Editing a minibinder against phosphopantetheine adenylyltransferase

The target is phosphopantetheine adenylyltransferase from Bacillota.

Target sequence: MSGKAGSVAKDTAIGRCQGKRIMKKCVFAGTFDPPTLGHRAVVERAKKVFDEVIVAILVNPDKKPLFTVAERMELLKKTMPFAEVKIISSEKTAADLMKETGADCYLRGIRNGTDFDYETANYYVSEKLCGEFIAMYVPCPQDLLHVSSSAVRAILKFGKSVDGYVADGAKDLLLALYEEKKCDGTSAKNG

Starting binder: DDVIRFMQYRGNIFRLSVDDDGNAVVRPAGPLDSSRSSEEIEEDVRYLREIYRELLERYRRNQ

The two are predicted to dock like this:
């Protein structure tokens, strides 16, 4: 039980009770398969208010991503080449990530009501399992509402340009990696 | 311009907005979790409003 003395001591150590700025570090988690301009836009906003943005690749055993974790890490480095960003991978829940990183809040981008419903349900489960944290929901810029990893994967499958969907700095690597997967015969089927 | 639209904390969702004077506004959104008392929710509103005010101020400085 975080009684007044214990709770105040803990909150004071992280700044809650003293009115000082306490939002220094956030976690932004996703599959990033591949990273997109939508993900970059969330991070561009986050770095204006947080000192550190931990971008965490979630490994979901129920999914078969198009790109490996290592490939997604390299794509993220090119998508968000910002000093404030640290990129990690995790098989852990949002709550475990928050505890291990010491982050002050859990950050999600939202494009539509489906994204919002999914993320709020996931927060509720995580809170019940591992303790209280703040989730913050960042709206997607209106000119990027059509942008998603699944849209990029479909565009790649049809051989269309990814301009306007992926960061310019990540485009050459993305195309090279996708071409490798086409030659292996596994990319589109397992995407 | 909205930097953050919602916060979720201690079982509840809170809508964030800016009033006509540019001040941070935080209000509960949707059904409230019955596991929290009215006093706890008001405490959360005050806490989140302070956080949102600080985030807005930082965002405005770092444009």
């Amino acid at each position: 039980m975080s009684g007044k003395a214990g709770s105040v001591a803990k909150d004071t150590a992280i700044g809650r009770c003293q009115g000082k700025r306490i939002m220094k570090k956030c976690v932004f988690a996703g599959t990033f398969d591949p990273p997109t301009l939508g993900h970059r836009a969330v991070v561009e906003r986050a770095k204006k208010v947080f000192d550190e943005v931990i971008v965490a690749i979630l490994v979901n055993p129920d999914k078969k991503p198009l790109f490996t974790v290592a490939e997604r890490m390299e794509l993220l480095k090119k998508t968000m080449p910002f000093a404030e960003v640290k990129i990690i991978s995790s098989e852990k829940t949002a709550a475990d990530l928050m505890k291990e990183t010491g982050a002050d809040c859990y950050l999600r981008g939202i494009r539509n009501g489906t994204d919002f419903d999914y993320e709020t349900a996931n927060y509720y489960v995580s809170e019940k399992l591992c303790g209280e944290f703040i989730a913050m929901y960042v709206p997607c810029p209106q000119d990027l509402l059509h942008v998603s990893s699944s849209a990029v994967r479909a565009i790649l499958k049809f051989g269309k340009s990814v301009d306007g969907y992926v960061a310019d700095g990540a485009k050459d690597l993305l195309l090279a990696l996708y071409e490798e997967k086409k030659c292996d015969g596994t990319s589109a089927k397992n995407g | 311009d909205d930097v953050i639209r919602f916060m979720q904390y201690r079982g509840n969702i809170f809508r964030l907005s800016v009033d006509d004077d540019g001040n941070a506004v935080v209000r509960p959104a949707g059904p409230l979790d019955s596991s929290r008392s009215s006093e706890e929710i008001e405490e959360d509103v005050r806490y989140l409003r302070e956080i949102y005010r600080e985030l807005l101020e930082r965002y405005r400085r770092n444009q």

None of these binders has been made or assayed, so every structure and binding effect is a computed prediction.

The first step, Arg10Phe + Arg58Trp, is expected to reduce affinity sharply. In the parent, here the starting binder, Arg10 forms a salt bridge with target Glu132, while Arg58 forms one with target Asp51 and hydrogen-bonds to the target's Val49 backbone. Aromatic rings cannot replace those charges, which may be why no reliable bound structure emerges.

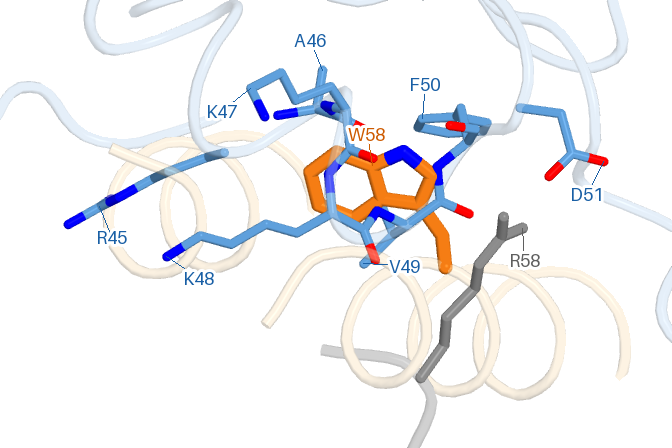
Arg58Trp overlaid on the parent's pose near Val49 and Asp51, with the old side chain gray, the new one orange and target residues blue. Throughout, dashed lines are the polar contacts of just the one model drawn; the description keeps to bonds found in a majority of the models.

With Gly11Met + Leu55Tyr, predicted binding is greatly reduced. The backbone of Gly11 hydrogen-bonds to target Glu127, and Leu55 sits against target Met23, Val49 and Met136. A side chain could strain the glycine loop, or tyrosine could crowd the hydrophobic patch, but the variant's placement is too uncertain to tell.

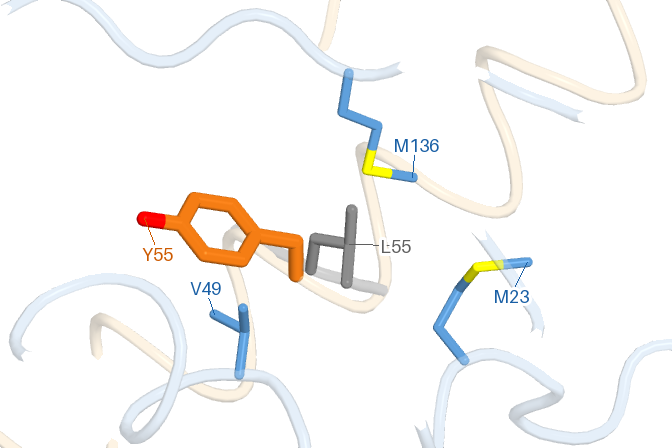
Leu55Tyr overlaid on the parent's pose, with target Met23, Val49 and Met136.

Ile4Thr + Tyr47Phe is predicted to bind much worse, again without a trustworthy pose. Ile4 rests on target Met136, so the smaller, polar threonine may give up useful hydrophobic contact. Tyr47 only grazes target Ile134, which hardly explains so large a drop.

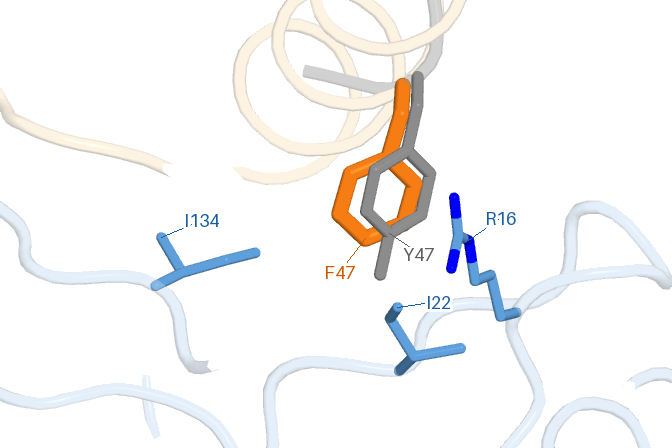
Tyr47Phe superimposed on the parent's pose beside target Arg16, Ile22 and Ile134.

Next, Tyr9Glu + Arg58Lys is expected to reduce affinity severely. Tyr9, on the binder's first strand, covers target Phe133 and Ile134, an unfavorable setting for a carboxylate. Lysine keeps the charge at 58 but may miss arginine's hydrogen bond. The complex is too uncertain to check either idea.

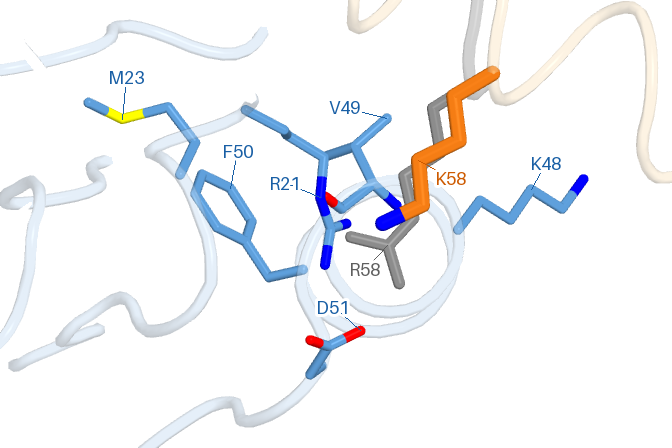
Arg58Lys overlaid on the parent's pose near target Val49 and Asp51.

Predicted binding is also far weaker for Leu48Tyr + Arg58Met, which finds no convincing placement. Leu48 lies against target Ile134, where tyrosine may be too bulky, and methionine cannot pair with target Asp51. Every replacement of Arg58 has come with a second edit, so its importance is plausible but unproven.

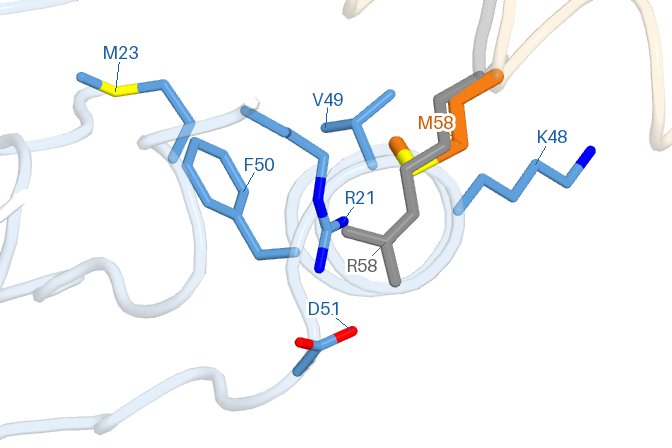
Arg58Met superimposed on the parent's pose near target Met23, Val49 and Asp51.

Ile13Leu + Tyr59Asp is predicted to bind worse. Ile13, on the second strand, contacts target Phe116 and Thr120, whereas leucine only brushes target Tyr137. On the helix, Tyr59 lies across target Lys48 and Val49, which the short aspartate scarcely reaches. Lost packing at either site could be responsible.

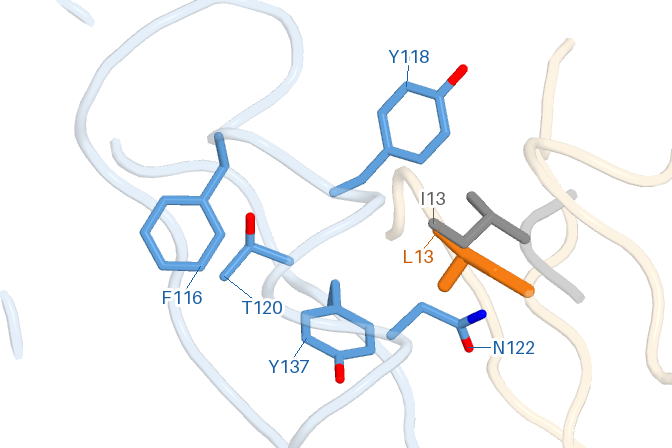
Ile13Leu with target Phe116, Thr120 and Tyr137.

For Ile4Tyr + Gln8Leu, predicted binding is strongly reduced. Tyr4 keeps target Met136 and adds Val49 and Val138. Leu8 still fits against target Thr120 and Tyr123, but cannot make glutamine's side-chain hydrogen bonds to Tyr137 and the Thr120 backbone. The binder shifts, losing the contacts of its Asp2 with target Arg45 and its Phe6 with target Ile110. Extra hydrophobic contact apparently does not compensate.

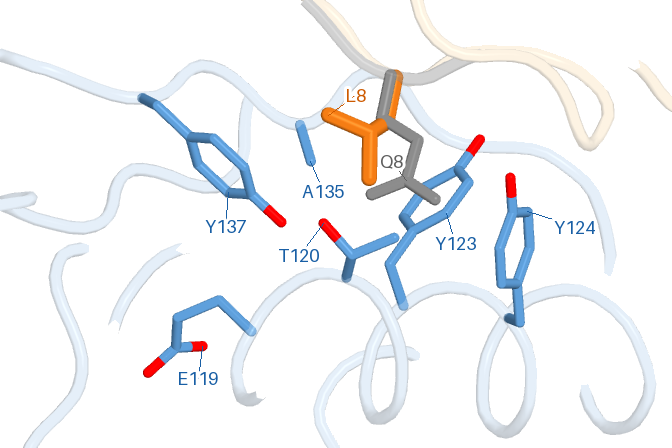
Gln8Leu among target Thr120, Tyr123, Ala135 and Tyr137.

Phe6Tyr + Ile13Val is expected to enhance affinity and becomes the parent. Tyr6 keeps the ring contacts with target Ile110, Phe116 and Tyr137, and the backbone pairing with Tyr137. Valine stays on target Phe116 and Thr120, perhaps because it is beta-branched like isoleucine and unlike leucine. Binder Gln63 gains a hydrogen bond to target Lys48, but the nearly identical contacts leave the improvement largely unexplained.

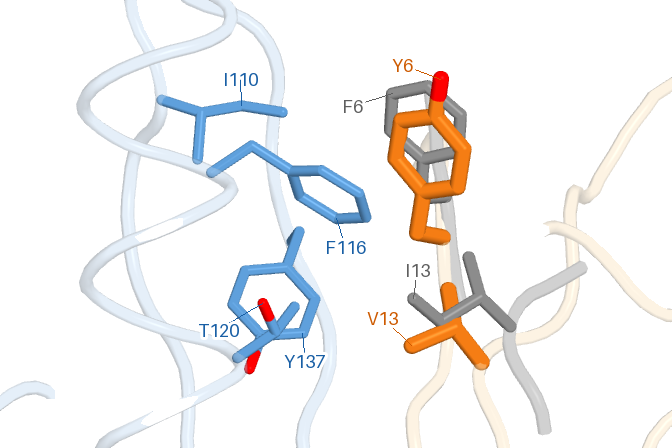
Phe6Tyr and Ile13Val against target Ile110, Phe116, Thr120 and Tyr137.

With Val3Phe + Gly30Arg, predicted binding is improved, and both edits carry forward. Val3 only skims the target, while phenylalanine settles onto target Val49. Gly30 has no lasting contact, but arginine reaches from this loop to lie on target Phe116, form a salt bridge with Asp117 and hydrogen-bond to Thr120. Its long chain and charged tip suit a site with a ring next to an acid, though either edit could supply the gain.

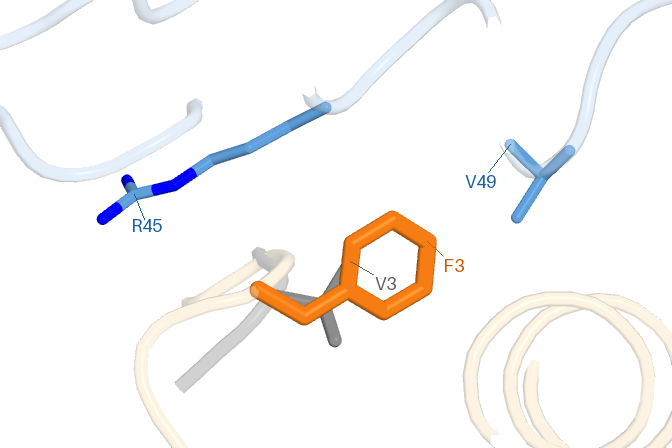
Val3Phe beside target Arg45 and Val49.

Asp44Glu + Asn62Leu is expected to reduce affinity. Neither acid at 44 engages the target steadily. Leu62 still touches target Lys48 but loses asparagine's hydrogen bond to that residue's backbone, the likelier cause of the decline.

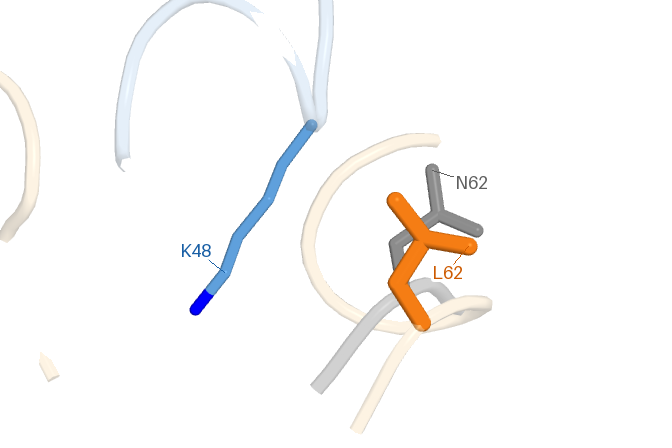
Asn62Leu next to target Lys48.

Gln8Glu + Asp44Gln leaves predicted binding essentially unchanged, so the parent stays. Position 44 remains out of contact. Glu8 loses the hydrogen bond to target Thr120 and the surrounding packing, and the pose moves, yet its bonds to target Tyr137 and the Ala135 backbone survive. Since leucine lacks the side-chain bond to Tyr137, that may be the more valuable of glutamine's polar contacts.

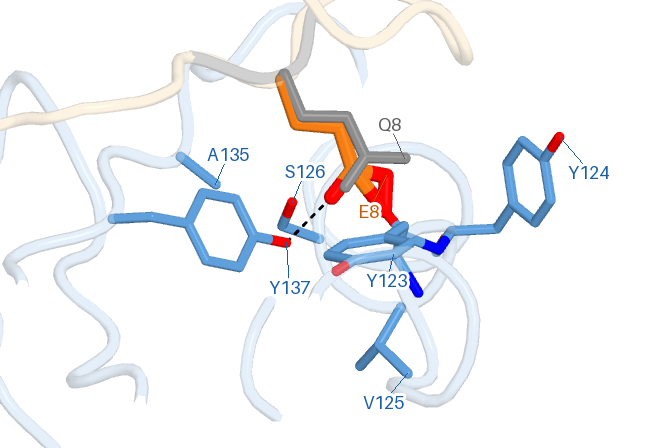
Gln8Glu near target Tyr123, Ala135 and Tyr137, with the parent overlaid on the new pose.

Glu39Asp + Tyr47Glu is predicted to bind about as well as the parent and is not kept. Position 39 has no stable contact either way. In this parent, Tyr47 hydrogen-bonds to target Arg16 and leans on it and Ile134. Glutamate instead forms a salt bridge with target Arg21, to which binder Tyr9 also gains a hydrogen bond. The exchange appears roughly even.

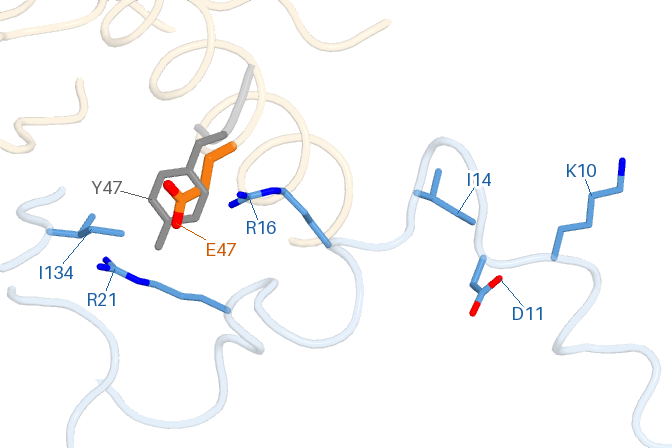
Tyr47Glu with target Arg16, Arg21 and Ile134.

Arg5Val + Tyr59Trp is predicted to bind better and takes over as parent. Arg5 contacts target Pro139 and pairs with the Tyr137 backbone, whereas valine sits on target Met136, which binder Ile4 leaves. Tryptophan keeps tyrosine's contacts with target Lys48 and Val49 and extends to Arg45, as a broad ring can along such long side chains. Binder Tyr6 picks up target Pro139, and binder Glu54 reaches target Ile22. Together, the new packing seems to outweigh the loss of backbone hydrogen bonds from binder Arg10 and Gly11 to target Glu127.

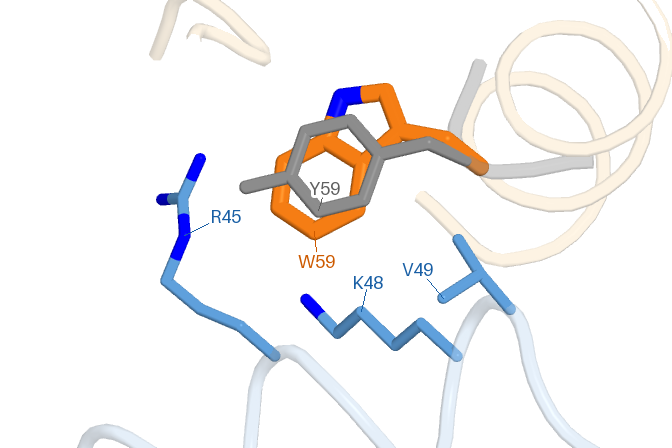
Tyr59Trp alongside target Arg45, Lys48 and Val49.

After Ile4Arg + Glu54Asp, predicted binding is about the same, and the parent is retained. Position 4 now only grazes target Arg45 and Pro139 with either side chain. The shorter aspartate loses Glu54's contacts with target Arg21 and Ile22, suggesting that they contribute little.

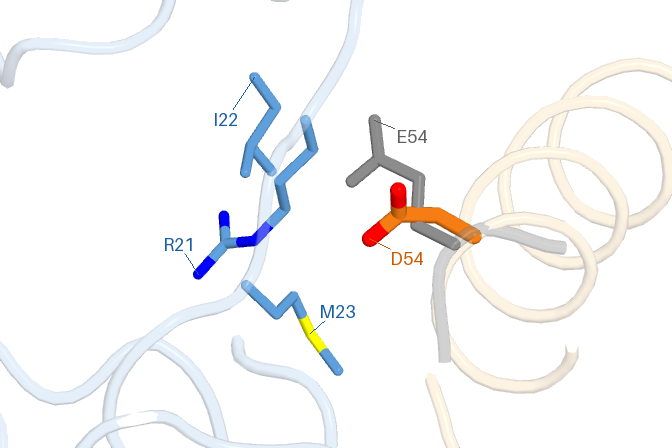
Glu54Asp near target Arg21, Ile22 and Met23.

Asn12Met + Gln63Tyr is expected to reduce affinity. Methionine loses Asn12's faint contact with target Tyr124, while the terminal tyrosine lies more fully on target Lys48 than glutamine does. Further back along the helix, binder Glu54 and Leu55 lose target Ile22 and Met23 respectively, which may cost more than the new contact gains.

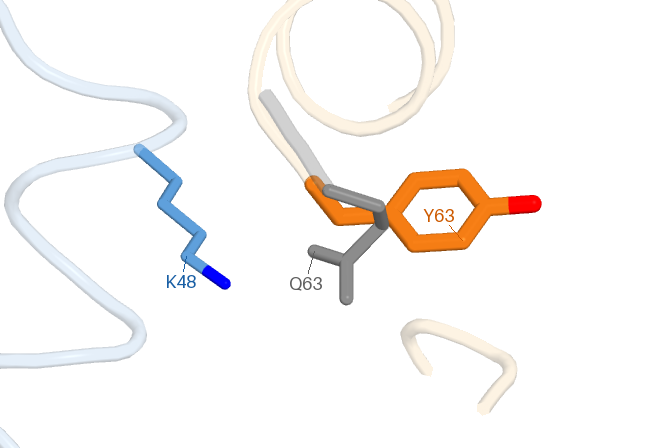
Gln63Tyr beside target Lys48.

Val5Tyr + Met7Tyr is predicted to bind far worse, with no dependable bound structure. Both parent side chains rest on target Met136, flanking binder Tyr6 where it pairs with the target strand. Large rings here may hold the backbones apart.

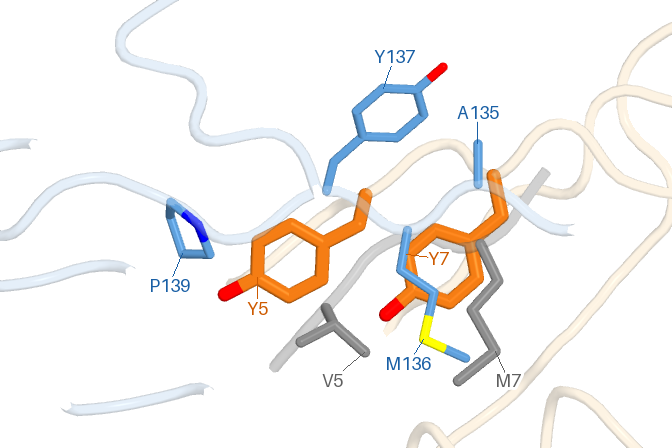
Val5Tyr and Met7Tyr by target Ala135, Met136, Tyr137 and Pro139.

The best design overall carries Val3Phe + Arg5Val + Phe6Tyr + Ile13Val + Gly30Arg + Tyr59Trp. It is predicted to bind far better than the starting binder, with a confidently modelled interface.

Final binder: DDFIVYMQYRGNVFRLSVDDDGNAVVRPARPLDSSRSSEEIEEDVRYLREIYRELLERWRRNQ

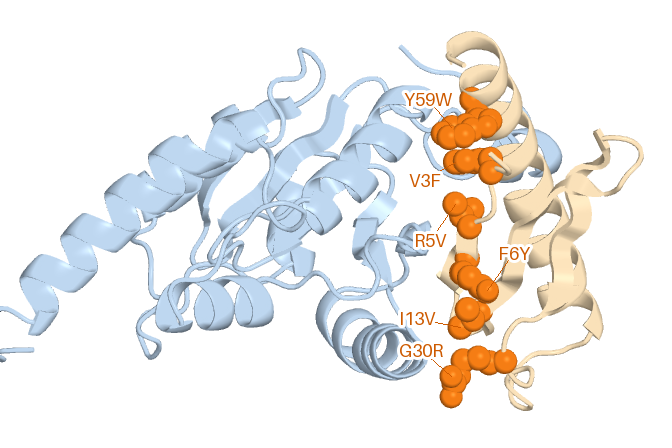
The final complex, with the target pale blue, the binder pale orange and side chains that differ from the start as orange spheres.

For this target, the predictions favor a binder strand that pairs with target Ala135 and Tyr137. Along it, they favor nonaromatic hydrophobic side chains at binder positions 5 and 7 over target Met136, aromatics at 6 and 9, and a polar group at 8 that can bond to target Tyr137. Target Phe116 and Thr120 suit a beta-branched residue at binder position 13 and an arginine at 30 that also reaches target Asp117. Around target Lys48 and Val49, the preferred binder residues are Phe3, Leu55 and Trp59, with Arg58 and Asn62 bonding to the target backbone.

Binder positions 39, 44, 47 and 54 tolerate some polar substitutions. The predictions argue against extra bulk at 5, 7, 11, 48 and 55, acids at 9 and 59, and hydrophobic replacements at 8, 10, 58 and 62. Since all edits come in pairs, these single-position preferences remain inferences.